Scientist: Which surface does the binder cover on this Peptidase MA-like domain-containing protein from unclassified Candidatus Omnitrophota?

The target is: MRLRKYLILIAIVYLSISAKSAYSQEENSSVFSSKFCTVFYDNEVDLKRVNRRINLGFSNFYSPRKYSERAELSIENTLADKLDSIFNKAEEILDMYPAKIHVAINIYKTQKELNKVYEEFFNEPNTAVSFYIYKTNTIYTVESQLNENILAHEMAHCIIDHYFVILPPRKIQEMLAVYVDVHLKD

The starting binder, a 64-residue minibinder, is: MRSSRSREEAARLARNLSVLLRIENIVEPFIKSGAESRFSKGRFKFTRDDKELLREWIEEVEKA

This is the structural model for those sequences.
């Protein structure tokens, strides 16, 4: 009896939190898209700072869009190309290519905002600087903490969760995400 | 003679087997060495039970 009421209450709270988060994002955010990613970012987020935090170095990352759009130099297009390069590399490292795969990326201005989103999903304090939620198919991250390794780690979760019908044990999934991170620039 | 759907399913299973073998090769060095990565310090204490859990999962995927 008590456990059943508890489970129903958790489900109601979860649904309410998800709806609220969607409305908040639409009012104060901007958006751009790439082959693999749709990025929602708070209007206060400095995309030039985000771009500087993502460093692909001298590694030969492949970008599916780069050859067809050589003349576009906007910061959004530069970021879109970087994100697709990281995503494609994560697919290559895992040798997993789910059909029609795409992920949302939410970039918040502050850790406090990210923590609030986490607490709305899980009703507990956040200890992570980035996380992926399968149900929303969204990577949640913060301007001051993101980089290519953190993004690749979360993209790996997206890839694994969409490649297998029967998911690997959670410990193995996290290890594969760490493997992608460690080998990103090999 | 198998149908075209049966051939596509066999090809999909062969691809999944290749990926499963790759996953086992990634995980096995961590299990044997007990080594930790810079991102997994203290969180990835892989045991012989973890290797069995992986093999059990692989078998379940192959049956499906």
């Amino acid at each position: 009896m008590r456990l059943r009421k508890y489970l129903i209450l958790i489900a109601i709270v979860y649904l309410s939190i998800s709806a609220k988060s969607a409305y908040s994002q639409e009012e104060n955010s901007s958006v751009f898209s790439s082959k693999f990613c749709t990025v929602f970012y708070d209007n206060e987020v400095d995309l030039k700072r985000v771009n500087r935090r993502i460093n692909l170095g001298f590694s030969n990352f492949y970008s599916p869009r780069k050859y067809s759009e050589r003349a576009e130099l906007s910061i959004e297009n530069t970021l879109a190309d970087k994100l697709d390069s990281i995503f494609n590399k994560a697919e290559e490292i895992l040798d997993m290519y789910p059909a029609k795969i795409h992920v949302a990326i939410n970039i918040y201005k502050t850790q406090k905002e990210l923590n609030k989103v986490y607490e709305e999903f899980f009703n507990e304090p956040n200890t992570a600087v980035s996380f992926y939620i399968y149900k929303t198919n969204t990577i949640y991250t913060v301007e001051s903490q993101l980089n290519e390794n953190i993004l690749a780690h979360e993209m790996a979760h997206c890839i694994i969760d969409h490649y297998f019908v029967i998911l690997p044990p959670r410990k193995i999934q996290e290890m594969l995400a760490v493997y992608v991170d460690v080998h990103l620039k090999d | 003679m198998r149908s075209s759907r049966s051939r596509e399913e066999a090809a999909r299973l062969a691809r999944n087997l290749s990926v499963l073998l790759r996953i086992e090769n990634i995980v096995e060095p961590f299990i044997k060495s007990g080594a930790e990565s810079r991102f997994s310090k203290g969180r990835f204490k892989f045991t012989r039970d973890d290797k069995e859990l992986l093999r059990e999962w692989i078998e379940e995927v192959e049956k499906a």

Colleague: Two binder helices and their connecting loop cover a largely hydrophobic patch from target Y163 to Y179, with charges at K171 and E174. All structures and binding changes here are computed, and none is confirmed by measurement.

Scientist: Does I23V/K63N make a better or a worse binder?

Colleague: A far better one, by prediction, so both changes carry forward. In the first helix, the smaller V23 keeps target L176 but leaves M96 and F164. N63, like the lysine, makes no lasting contact. The loop gains contacts, S37 hydrogen-bonding to target E174 and F39 moving to H153, so the binder may settle differently.

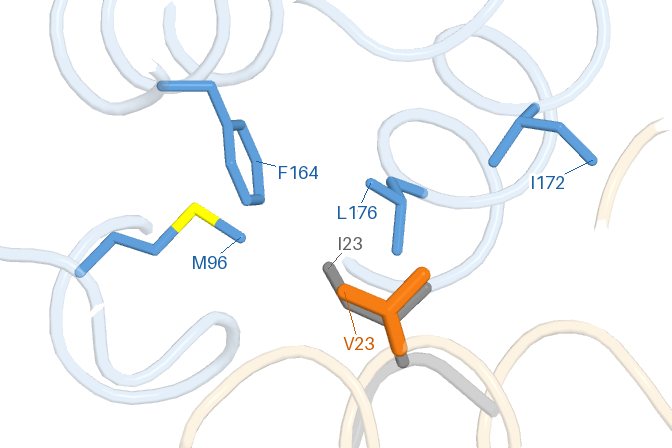
I23V near target M96, F164, I172 and L176, with the old side chain gray, the new one orange and target residues blue. In every panel, a dashed line is a polar contact in that particular model; the description keeps to bonds found in a majority of the models.

Scientist: Does S40P/V61I improve affinity?

Colleague: No, predicted affinity drops. In the second helix, I61 trades target I166 for F164. In the loop, S37 loses target E174 and F39 loses H153 and D181, perhaps because proline constrains the backbone.

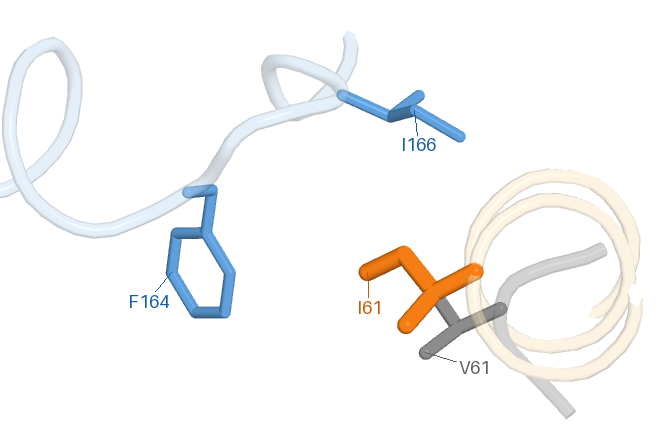
V61I beside target F164 and I166.

Scientist: How would binding shift with R15F/F30K?

Colleague: It would likely weaken sharply, with no reliable placement of the binder. R15 only grazes target Y163, but F30 lies against M175, V178 and Y179, a greasy surface that may suit lysine poorly.

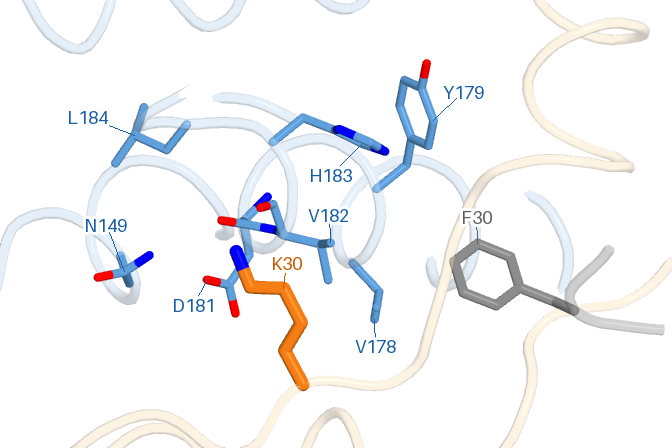
F30K laid onto the earlier pose, near target V178, Y179, D181 and V182.

Scientist: With R15K/I26Q/F39I, is binding tightened or loosened?

Colleague: Greatly loosened, the model suggests, and the docking becomes uncertain. K15 keeps the charge, but Q26 puts a polar group where isoleucine meets target L176 and Y179, and I39 removes the ring against H153. Either could matter.

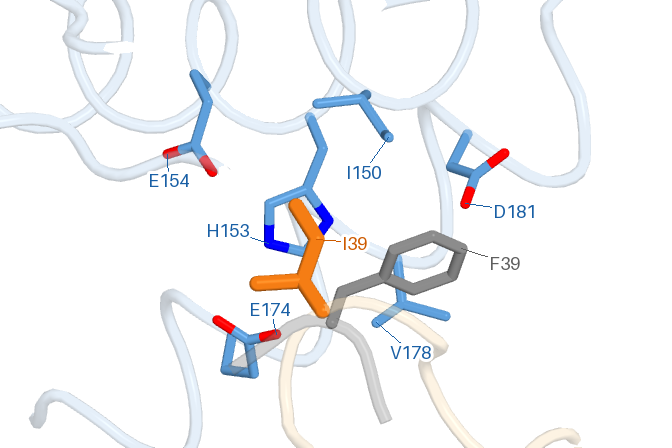
F39I laid onto the earlier pose, near target I150, H153 and D181.

Scientist: Is the F39Q/L54W variant better or worse?

Colleague: Far worse in prediction, without a dependable pose. Glutamine removes that same ring, while tryptophan may crowd the spot where the second helix's L54 meets target I172.

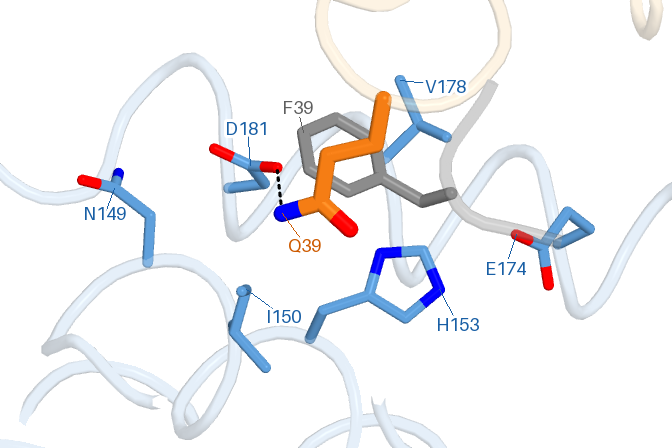
F39Q near target I150, H153 and D181.

Scientist: Does affinity rise with R15Y/L54A?

Colleague: No, it is predicted to fall steeply, and the binder's position is unclear. Alanine may be too short to reach target I172, or tyrosine may fit badly beside Y163.

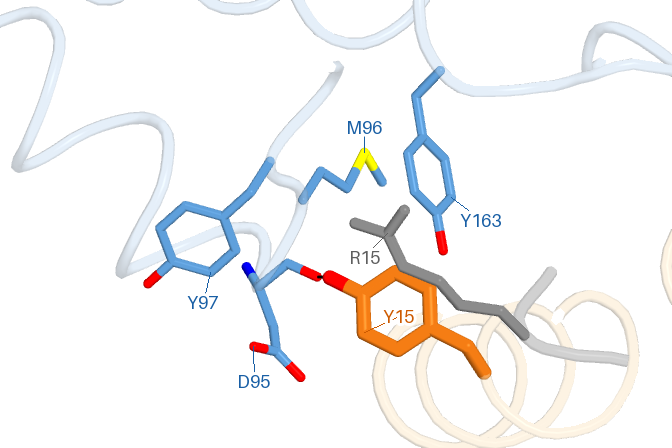
R15Y near target D95, M96, Y97 and Y163.

Scientist: What would N16E/F30Y/S40N do to binding?

Colleague: Probably weaken it greatly; no trustworthy complex emerges. Binder N16 and S40 have little target contact to lose. Y30 adds a hydroxyl by target M175, V178 and Y179, which may be costly to bury, though the changes cannot be separated.

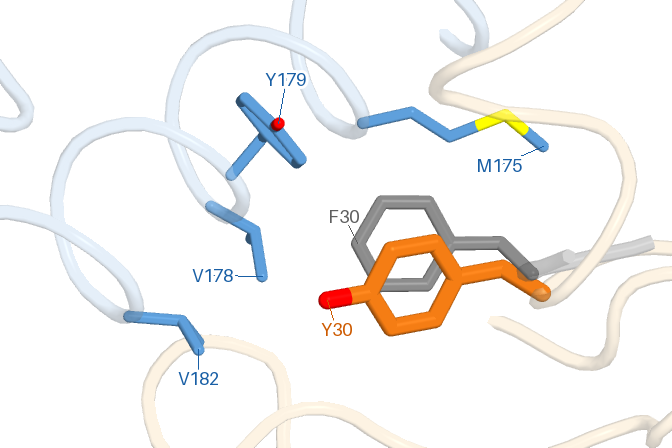
F30Y near target M175, V178, Y179 and V182.

Scientist: Does N16A/F39Y tighten or loosen binding?

Colleague: It loosens it, by prediction. Residue 16 stays clear of the target. Y39 keeps target H153 but exchanges D181 for I150, and binder I31 loses M175. The added hydroxyl may nudge the loop.

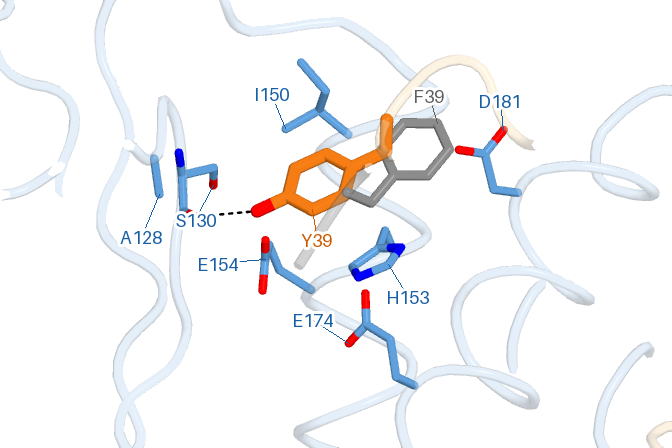
F39Y near target I150, H153 and D181.

Scientist: Does R15Q/F30L give a better or a worse binder?

Colleague: A better one, as modelled, and both changes stay. Q15 rests against target Y163, while L30 keeps M175 but releases V178 and Y179. Binder L13 gains target I166, and N16 hydrogen-bonds to the Y163 backbone. Smaller side chains may let this helix sit closer.

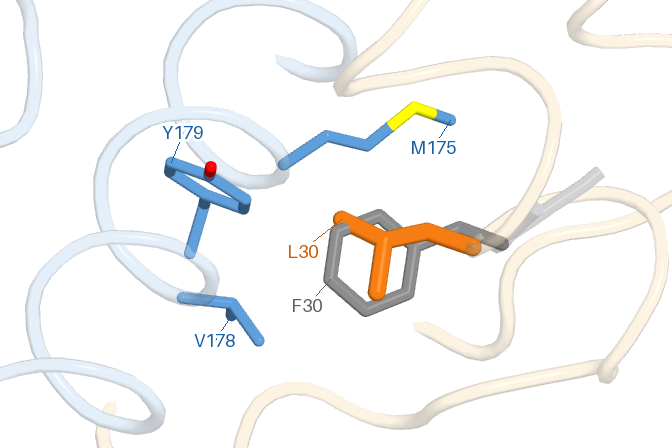
F30L beside target M175, V178 and Y179.

Scientist: Does E9R/R12H/F44M improve affinity?

Colleague: Yes, predicted affinity improves, making this the best design so far. The loop's M44 meets target K171 and E174 as phenylalanine does, and S40 now rests against E174. Yet R9 makes no stable contact, and H12 loses arginine's hold on target H162 and V165. The contacts don't explain the gain.

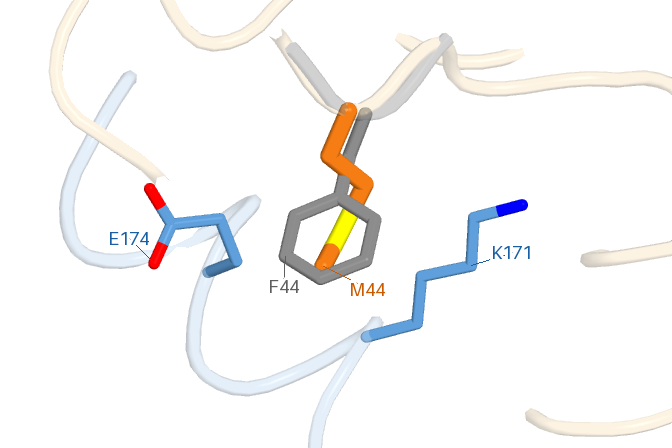
F44M beside target K171 and E174.

Scientist: How would binding respond to R22Y/S37E?

Colleague: It would likely weaken a great deal, and the pose shifts. In the first helix, Y22 gives up arginine's salt bridge to target D95 and moves to M96. E37 loses serine's hydrogen bond to target E174, plausibly through repulsion between the acids.

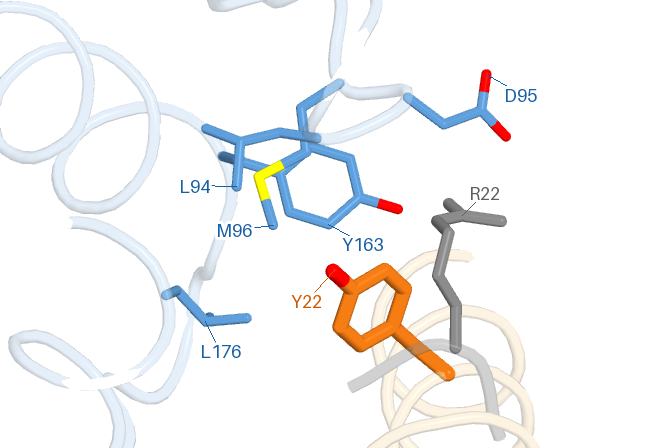
R22Y near target L94, D95 and M96.

Scientist: Is binding tighter or looser with K45M/E60R?

Colleague: Looser, the prediction says. The loop's M45 keeps its backbone hydrogen bond to target K171, but in the second helix R60 only brushes I166, where glutamate sits snugly. That lost fit may contribute.

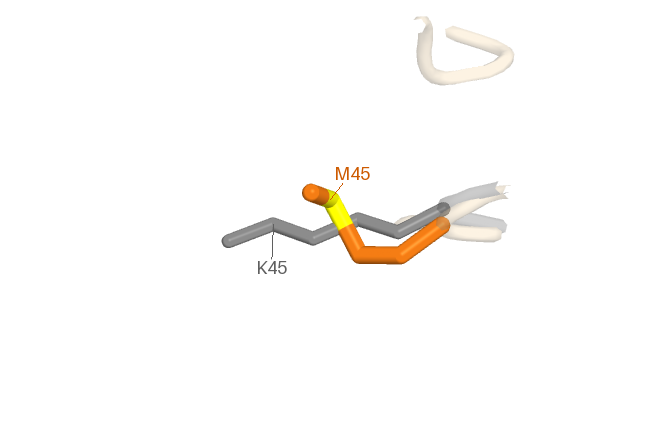
K45M, with no target residue close enough to be drawn.

Scientist: Does V19S/L53E make the binder better or worse?

Colleague: Much worse, as computed. In the first helix, S19 hydrogen-bonds to target Y163 but loses F164. In the second, E53 only skims K171, where leucine makes close contact. Polar groups seem a poor exchange for this nonpolar packing.

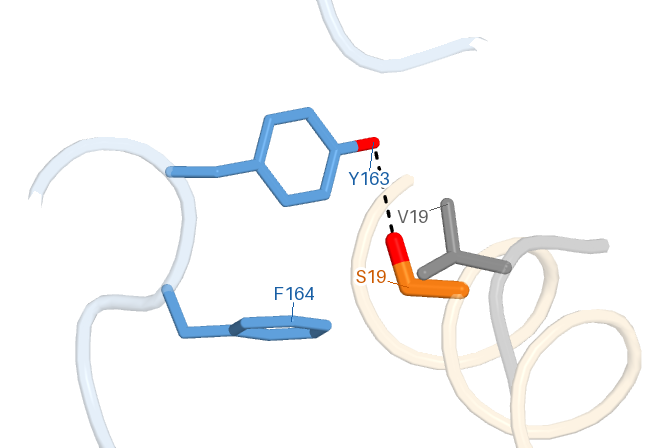
V19S beside target Y163 and F164.

Scientist: Does R22Y/P29E raise affinity?

Colleague: No, predicted affinity is steady, so neither change is kept. Y22 loses the salt bridge but stays against target L94 and D95 and hydrogen-bonds to the I93 backbone. E29 reaches target Y179 and H183, where proline has no lasting contact. This points to S37E as the earlier liability, unless E29 compensates here.

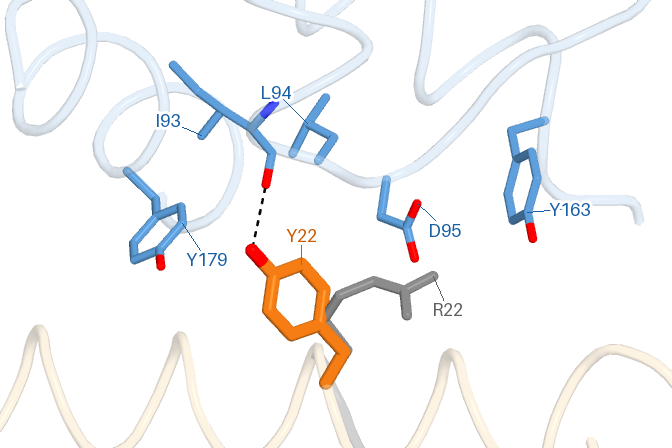
R22Y near target I93, L94 and D95.

Scientist: How would R9E/R38N/L53D shift binding?

Colleague: It would probably weaken markedly. Residue 9 remains off the target, N38 loses the loop's salt bridge to target D181, and D53 leaves K171 for P169. Again an acid at 53 fails to exploit that lysine.

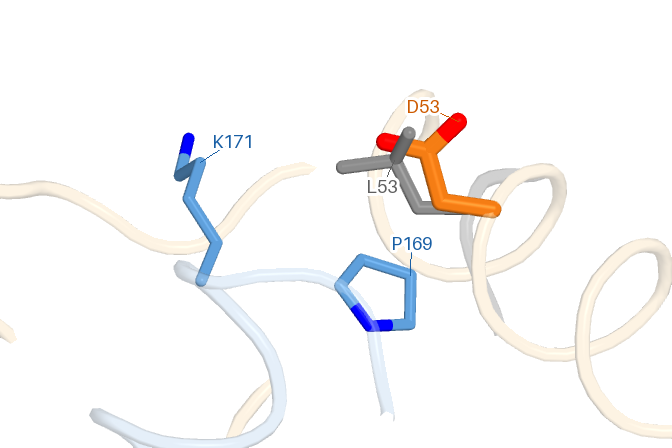
L53D beside target P169 and K171.

Scientist: With V23K/F46I, is binding tightened or loosened?

Colleague: Severely loosened, by prediction, with no credible docking. Lysine brings charge to where V23 now touches target F164 and L176. Isoleucine removes the loop's broad ring across target K171, E174, M175 and V178. Either could be disruptive.

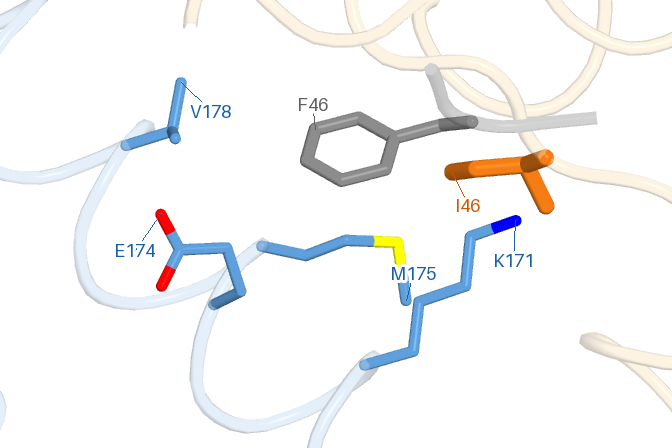
F46I near target K171, E174, M175 and V178.

Scientist: Which design comes out best overall?

Colleague: The one carrying E9R/R12H/R15Q/I23V/F30L/F44M/K63N, predicted to bind far better than the start, with a confidently modelled interface.

Its sequence is: MRSSRSRERAAHLAQNLSVLLRVENIVEPLIKSGAESRFSKGRMKFTRDDKELLREWIEEVENA

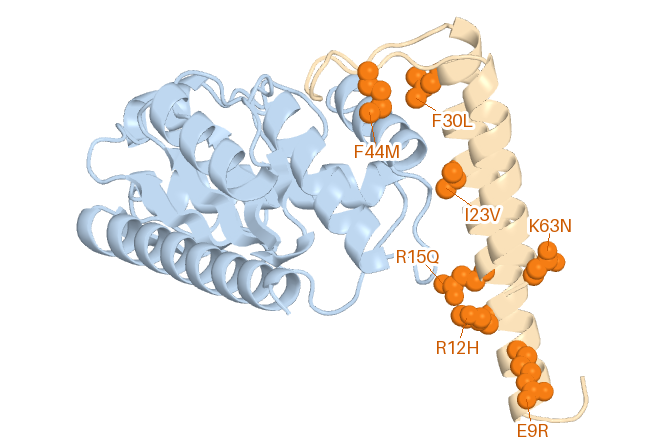
The final complex, with the target pale blue, the binder pale orange and side chains that differ from the start as orange spheres.

Scientist: What does this target want from a binder?

Colleague: The predictions favor modest aliphatic side chains along the first helix: V19, V23, I26, V27, L30 and I31, covering target Y163, F164, I172, M175, L176 and Y179. In the loop, they favor phenylalanine at 39 against target H153 and at 46 across E174 and M175, with methionine acceptable at 44. The second helix supplies leucines at 53 and 54, plus W57, untested here, over target F164 and L167 to P169.

Polar partners line the edges: binder S37 with target E174, R38 with D181, D50 with K171, and the possibly replaceable R22 with D95.

The predictions discourage charged or polar groups at binder 19, 23, 26 and 30, acids at 37 and 53, proline at 40, replacing F39 or F46, and drastically resizing L54. Every variant combines changes, so each preference remains an inference.